Client: The target is a regulatory protein, with this sequence: MELKVKEVIKAKGFTMQQVADMLGITRDTLTRNINGNPTIETLEKIAKALGTSVSDLLDEEKPELEDKNTITCPVCHTKFKMER
The starting antibody Fv is: VH: EVQLVESGGGLVQPGGSLRLSCAASGFTFSDSIMHWVRQAPGKGLEWVAYIMVQYGVPYYADSVKGRFTISADTSKNTAYLQMNSLRAEDTAVYYCARQELYSSYRHRAMDYWGQGTLVTVSS VL: DIQMTQSPSSLSASVGDRVTITCRASQSIDNNLAWYQQKPGKAPKLLIYSDSRLQSGVPSRFSGSRSGTDFTLTISSLQPEDFATYYCQQMDDDSRITFGQGTKVEIK

Predicted starting complex, target first:
């Protein structure tokens, strides 16, 4: 799980300085938080300041899906359907 | 409908003080960034200050820092510009303008402006 | 501070002309540029934000574009109500705001 906090700040139209001031911290401290491993509590404060959710601050991994759909099928291709 | 109405302009001597008001309606005032922008007669636009209303965090242009104070009162839906130690070069029409604090699009722009109030600093 | 160099300072044009106005930023500002129209005795009006997005209620003959640090406001077919002064505006990452010097569009 990766952070995308700086990208969300830019997408919301904020500056790093504005966000730091909203949080009552320095710009350098904010930079260290978003480049490091902040606590969930820190991420919640950032999300609230940005008017968004913590999940929006995380780089979502695509679910690893088993690709049933190309599936095979087991029937001799009994395929198309493939329902089990 | 969004409305911004400035008041408090007038004639003042150099070294004097004046307080401008910007009465806001038609939007959630605490969800705004309120700006003051001035325009000297026959000149272009000059940004003066803004405040993130919900947080009470102000920012100033270098030309006014230490002399002007921006503030906001959410109970009155009003932004203020306290101008002290006024100089002849502060003579201008003063506009207040709104920027949305939260927006579905990234923008750093002032989407609604008041009519302006004239400040004249003259002996 | 980021300087915004707006050009031309004035131009004369006829109704129906295509008009372009340019702002150059002294360093990268990404897409953080807005365009305003101001008529004499009136407050500025937002036309374009985020370099190319049209504000609600603004006619589609107005458009904005960017190439690097060069930003352009285009009026595709000038109308009588478009004779005004136009300003660009940026807000940098240090939360400072700068306007261009303005471009006065006059009737020929």
């Amino acid at each position: 799980m990766e952070l995308k906090v700086k990208e969300v700040i830019k997408a919301k139209g904020f500056t790093m300085q504005q966000v730091a001031d909203m949080l009552g911290i320095t710009r350098d401290t904010l930079t260290r938080n978003i480049n490091g491993n902040p606590t969930i509590e820190t991420l919640e404060k950032i999300a609230k300041a940005l008017g968004t959710s913590v999940s929006d601050l995380l780089d979502e991994e695509k679910p690893e899906l088993e690709d049933k759909n190309t599936i095979t099928c087991p029937v001799c291709h009994t395929k198309f359907k493939m329902e089990r | 409908e969004v409305q911004l109405v400035e008041s408090g302009g007038g004639l003042v001597q150099p070294g004097g003080s004046l307080r401008l008001s910007c009465a806001a309606s038609g939007f959630t005032f605490s969800d705004s960034i309120m700006h003051w922008v001035r325009q000297a007669p026959g000149k272009g636009l000059e940004w003066v200050a803004y405040i993130m209303v919900q947080y009470g965090v102000p920012y100033y242009a270098d030309s006014v820092k230490g002399r002007f104070t921006i503030s906001a009162d959410t109970s009155k839906n009003t932004a203020y510009l306290q101008m002290n130690s006024l100089r002849a070069e502060d003579t201008a029409v003063y506009y207040c303008a709104r920027q949305e604090l939260y927006s579905s699009y990234r923008h750093r722009a002032m989407d609604y402006w008041g009519q302006g109030t004239l400040v004249t600093v003259s002996s | 501070d980021i300087q915004m160099t707006q050009s031309p300072s004035s131009l004369s044009a006829s109704v129906g002309d295509r008009v372009t106005i340019t702002c150059r930023a002294s360093q990268s500002i990404d897409n953080n540029l807005a365009w305003y129209q101001q008529k004499p005795g009136k407050a500025p009006k937002l036309l374009i934000y985020s370099d190319s997005r049209l504000q609600s209620g603004v006619p589609s003959r107005f458009s904005g574009s960017r190439s690097g640090t060069d930003f352009t406001l285009t009026i595709s077919s000038l109308q009588p109500e478009d004779f005004a002064t136009y300003y660009c505006q940026q807000m940098d990452d240090d939360s400072r705001i700068t306007f261009g010097q303005g471009t006065k569009v006059e009737i020929k």

Consultant: All structures and binding effects here are model predictions, so experiments might show something different.

Client: Numbering each chain sequentially, what does heavy Tyr59→Asp do?

Consultant: It is predicted to be very harmful. Tyr59, in CDR-H2, hydrogen-bonds to the target's Asp21, whereas the mutant has no reliable placement on the target. Aspartate probably falls short of that partner while bringing a like charge near it.

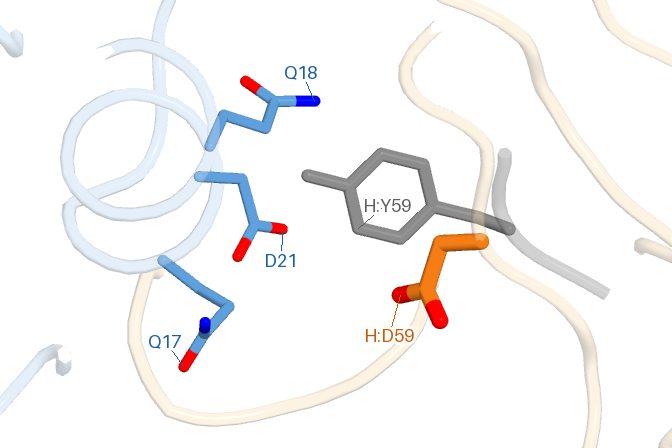
Heavy Tyr59→Asp is shown with the old side chain gray, the new one orange, and target Gln17, Gln18 and Asp21 blue. Throughout, dashed lines are the polar contacts of just the one model drawn; only those that persist from model to model count as bonds in the text.

Client: What about heavy Tyr50→Phe, in the same loop?

Consultant: That mutation is computed to be unfavorable. Tyrosine hydrogen-bonds to target Gln18, which phenylalanine only grazes. Since the two differ by just a hydroxyl, that polar bond seems to matter.

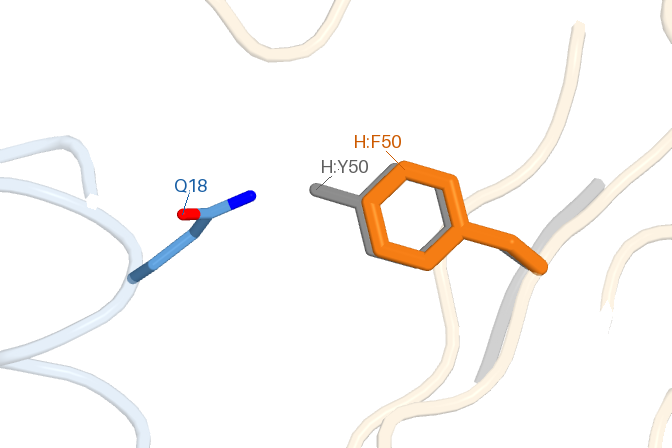
Heavy Tyr50→Phe is shown beside target Gln18.

Client: And heavy Tyr55→Ser together with heavy Arg108→Gly?

Consultant: The pair is predicted to be harmful. In CDR-H2, Tyr55 rests against target Met22, which serine hardly reaches. In CDR-H3, Arg108 hydrogen-bonds to the backbone of target Gly13 and Phe14, while glycine makes no lasting contact. Elsewhere, heavy Met52 gains packing on target Phe14 and heavy His107 on target Lys10, but heavy Tyr102 loses its packing on target Ala49. Either shortened side chain could be responsible.

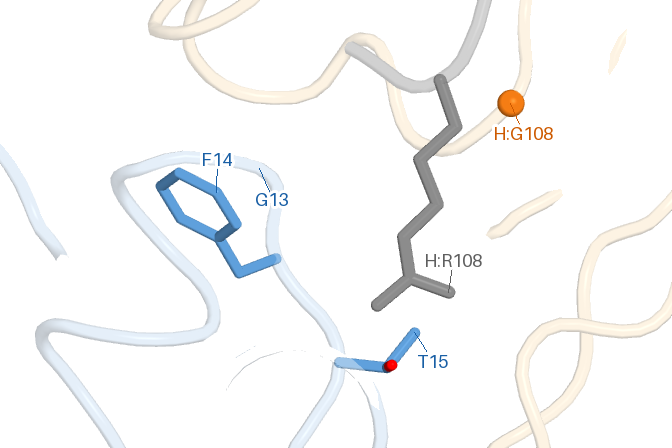
Heavy Arg108→Gly appears with target Gly13, Phe14 and Thr15.

Client: How does heavy Tyr55→Met fare with heavy Tyr59→Leu?

Consultant: This design is computed to be strongly unfavorable. The tyrosines meet target Met22 and Asp21, respectively, and no dependable arrangement emerges for their replacements. Leucine cannot hydrogen-bond to Asp21, a plausible cause, though methionine's share is unknown.

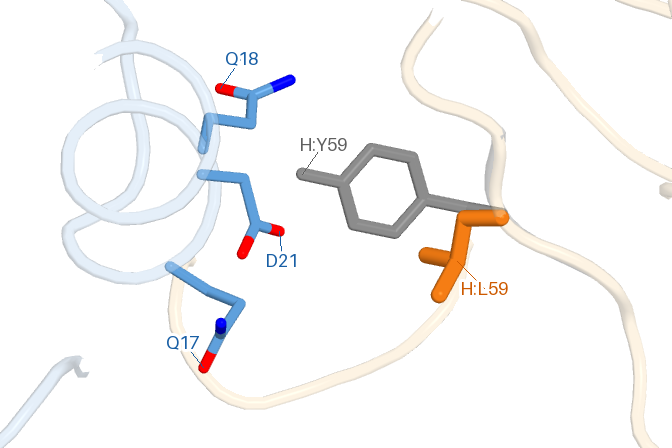
Heavy Tyr59→Leu is overlaid on the earlier pose, near target Gln17, Gln18 and Asp21.

Client: What happens with heavy Tyr50→Arg plus light Asp93→Tyr?

Consultant: Together they are predicted to be very harmful. Originally, Tyr50 bonds to target Gln18, and the backbone of Asp93, in CDR-L3, bonds to target Arg27. The new contacts are too uncertain to describe. Added positive charge or bulk may disturb the fit, but neither mutation can be singled out.

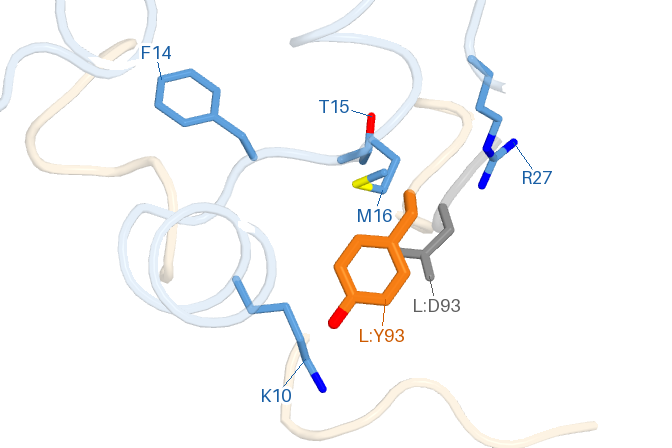
Light Asp93→Tyr is overlaid on the earlier pose, near target Lys10, Thr15 and Arg27.

Client: And heavy Leu101→Thr, in CDR-H3?

Consultant: It is computed to be highly unfavorable. Leucine lies against target Phe14, and with threonine the complex has no trustworthy geometry. A shorter, more polar side chain presumably covers that aromatic ring poorly.

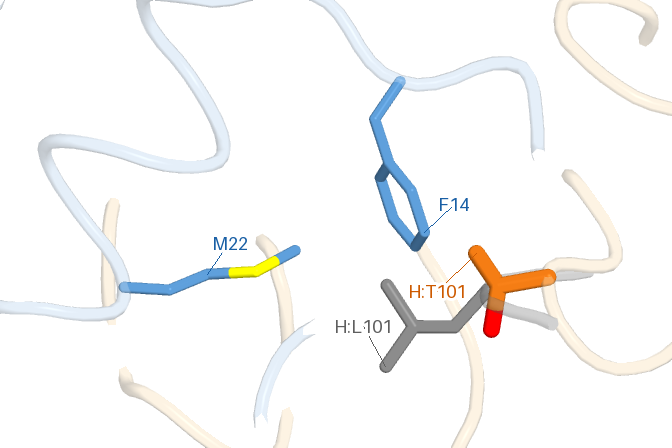
Heavy Leu101→Thr is overlaid on the earlier pose, beside target Phe14 and Met22.

Client: What does heavy Met52→Trp do?

Consultant: This mutation is predicted to be severely harmful. Methionine, in CDR-H2, nestles against target Gln18 and Met22, while the tryptophan design cannot be placed reliably. A flexible chain may follow this helical surface in a way that a large, rigid ring cannot.

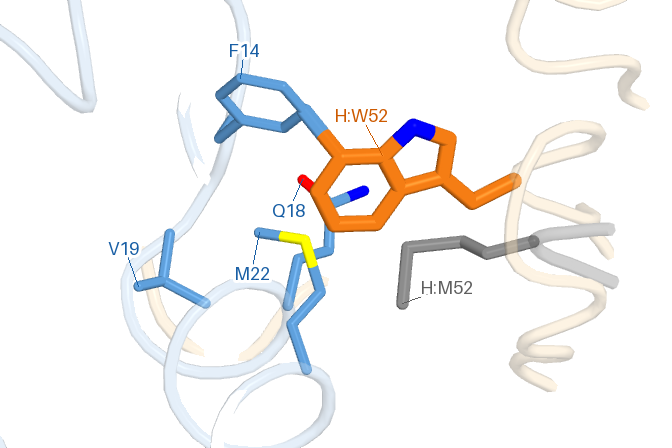
Heavy Met52→Trp is drawn with target Phe14, Gln18, Val19 and Met22.

Client: How about heavy Ile33→His with heavy Arg106→Lys?

Consultant: The combination is computed to be unfavorable. In CDR-H1, histidine turns a faint contact with target Gln18 into a hydrogen bond. In CDR-H3, lysine loses arginine's slight touch on target Lys12. Heavy Tyr55 gains a bond to the backbone of target Ala49, and heavy His107 and light Asn31 engage target Lys10. However, heavy Tyr102 loses its own backbone bond to Ala49 and its packing on target Ala49 and Leu50, which may outweigh those gains.

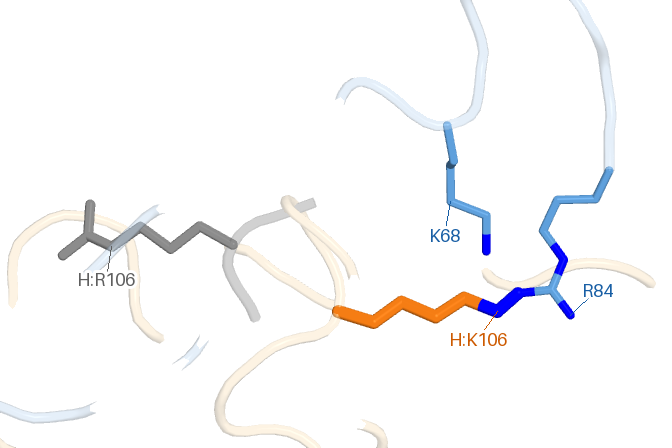
Heavy Arg106→Lys is shown near target Lys68 and Arg84, with the old binder overlaid on the new pose.

Client: What about light Asn31→Phe, in CDR-L1?

Consultant: It is predicted to be helpful, and this design replaces the start as the running best. Asparagine has no stable contact, whereas phenylalanine leans on target Lys10. Lysine carries a hydrocarbon stretch beneath its charge, which likely offers the ring a nonpolar surface.

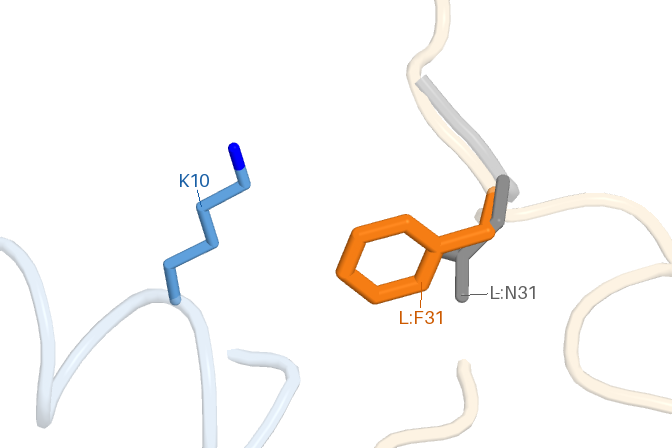
Light Asn31→Phe appears beside target Lys10.

Client: And heavy Tyr55→Phe?

Consultant: That is computed to be favorable, so it joins the running best. The ring keeps its packing on target Met22 and adds target Ala49. Both are nonpolar, which may explain why dropping a hydroxyl suits this site but not heavy position 50, where it has a hydrogen-bond partner.

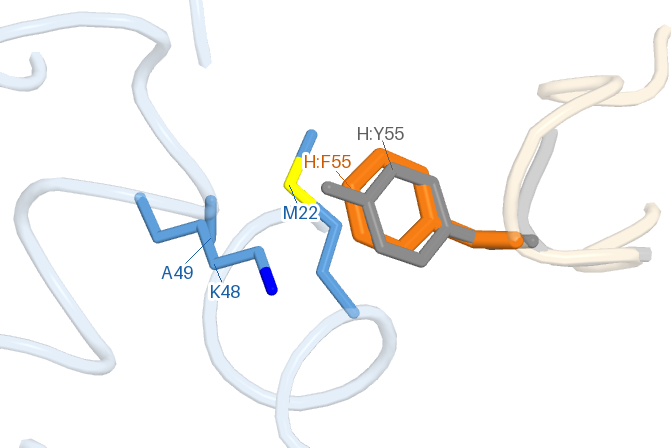
Heavy Tyr55→Phe is shown with target Met22, Lys48 and Ala49.

Client: What comes of heavy Arg106→Gly with light Met91→Leu?

Consultant: The pair is predicted to be helpful, and both carry forward. In the running best going in, Arg106 lies against target Ala11; glycine only brushes Ala11 and Lys12. In CDR-L3, position 91 shifts its packing from target Gln18 to Thr15. Leucine may fit better, or glycine may relax its loop, but the contacts do not clearly explain the gain.

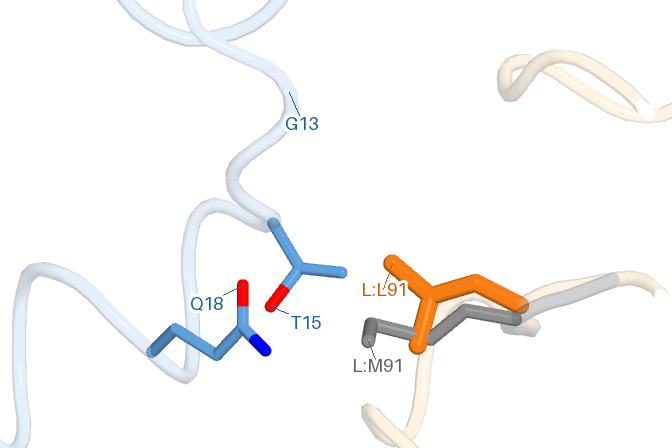
Light Met91→Leu is drawn with target Gly13, Thr15 and Gln18.

Client: How does light Asp93→Ser compare?

Consultant: It is predicted to be harmless but about neutral, so the running best keeps aspartate. The backbone bond to target Arg27 gives way to glancing contacts with target Thr15 and Arg27, suggesting that this bond contributes little.

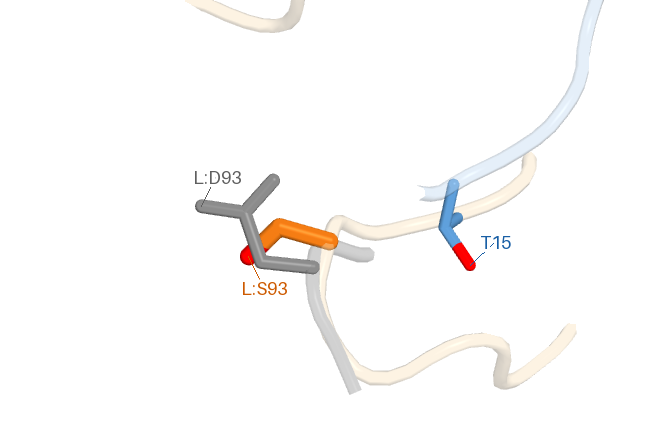
Light Asp93→Ser appears beside target Thr15.

Client: What about heavy Tyr102→Asn plus light Asp30→Glu?

Consultant: This design is computed to be unfavorable. Tyr102, in CDR-H3, covers target Phe14, Ala49, Leu50 and Gly51 and bonds to the Ala49 backbone; asparagine merely skims that patch. Asp30, in CDR-L1, packs and forms a salt bridge with target Lys10, which glutamate scarcely meets despite having the same charge. Either loss could matter.

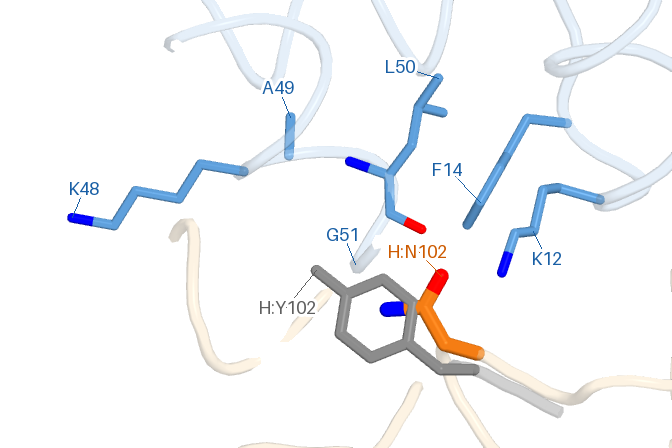
Heavy Tyr102→Asn is shown with target Phe14, Ala49, Leu50 and Gly51.

Client: And heavy Tyr102→Trp with light Phe31→Asp?

Consultant: These mutations are predicted to be harmful together. Tryptophan preserves tyrosine's packing partners and backbone bond. Phe31, which by now rests on target Phe14 and Thr15, becomes an aspartate with no persistent contact. That points toward the light-chain mutation, though it does not clear tryptophan.

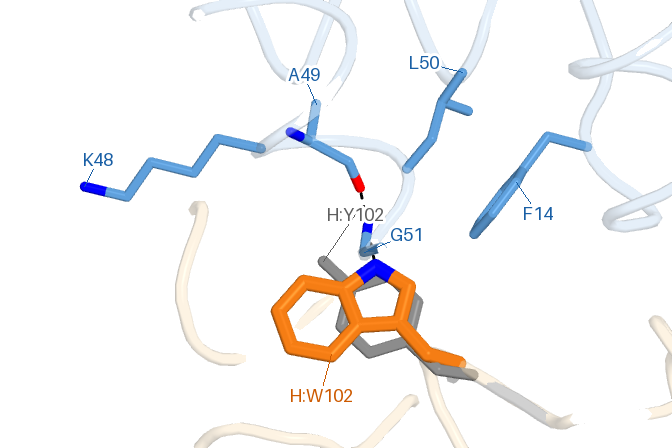
Heavy Tyr102→Trp is drawn among target Phe14, Ala49, Leu50 and Gly51.

Client: What does heavy Tyr102→Leu do alone?

Consultant: It is computed to be unfavorable. Leucine still meets target Phe14, Leu50 and Gly51 but loses both the packing and the backbone bond at Ala49. Light Asp93 also loses its bond to target Arg27. Hydrophobicity alone seems insufficient here, without tyrosine's reach and hydrogen bonding.

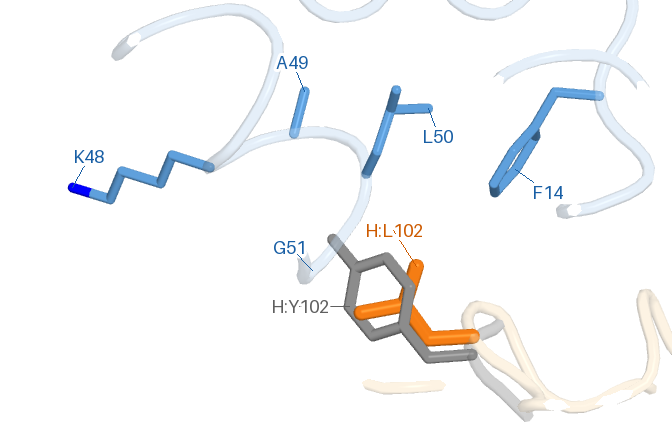
Heavy Tyr102→Leu appears with target Phe14, Ala49, Leu50 and Gly51.

Client: Which design is best overall?

Consultant: The one combining heavy Tyr55→Phe and Arg106→Gly with light Asn31→Phe and Met91→Leu, which is computed to be far more favorable than the start. Its sequence is: VH: EVQLVESGGGLVQPGGSLRLSCAASGFTFSDSIMHWVRQAPGKGLEWVAYIMVQFGVPYYADSVKGRFTISADTSKNTAYLQMNSLRAEDTAVYYCARQELYSSYGHRAMDYWGQGTLVTVSS VL: DIQMTQSPSSLSASVGDRVTITCRASQSIDFNLAWYQQKPGKAPKLLIYSDSRLQSGVPSRFSGSRSGTDFTLTISSLQPEDFATYYCQQLDDDSRITFGQGTKVEIK

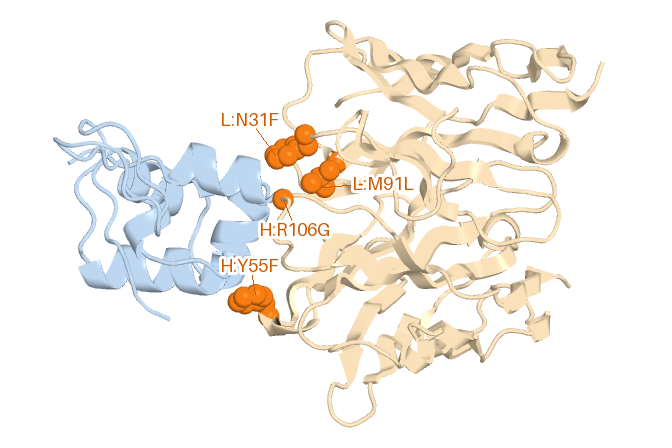
The whole final complex shows the target in pale blue, the binder in pale orange, and side chains that differ from the start as orange spheres.

Client: What does this target want from a binder?

Consultant: The predictions favor nonpolar cover around target Phe14, Met22 and Ala49. On the heavy chain, that means leucine at 101, flexible methionine at 52, phenylalanine at 55, and a tyrosine at 102 that both packs and hydrogen-bonds. Light Phe31 extends that cover. They also favor hydrogen-bonding tyrosines at heavy 50 and 59, facing target Gln18 and Asp21.

Light Asp30 against target Lys10, light Leu91 and heavy Gly106 look worth keeping, though the evidence comes only from paired mutations, while light 93 tolerates serine. The predictions argue against a negative charge at heavy 59, a bulky ring at heavy 52, a small polar residue at heavy 101, and removing a hydroxyl that bonds to the target.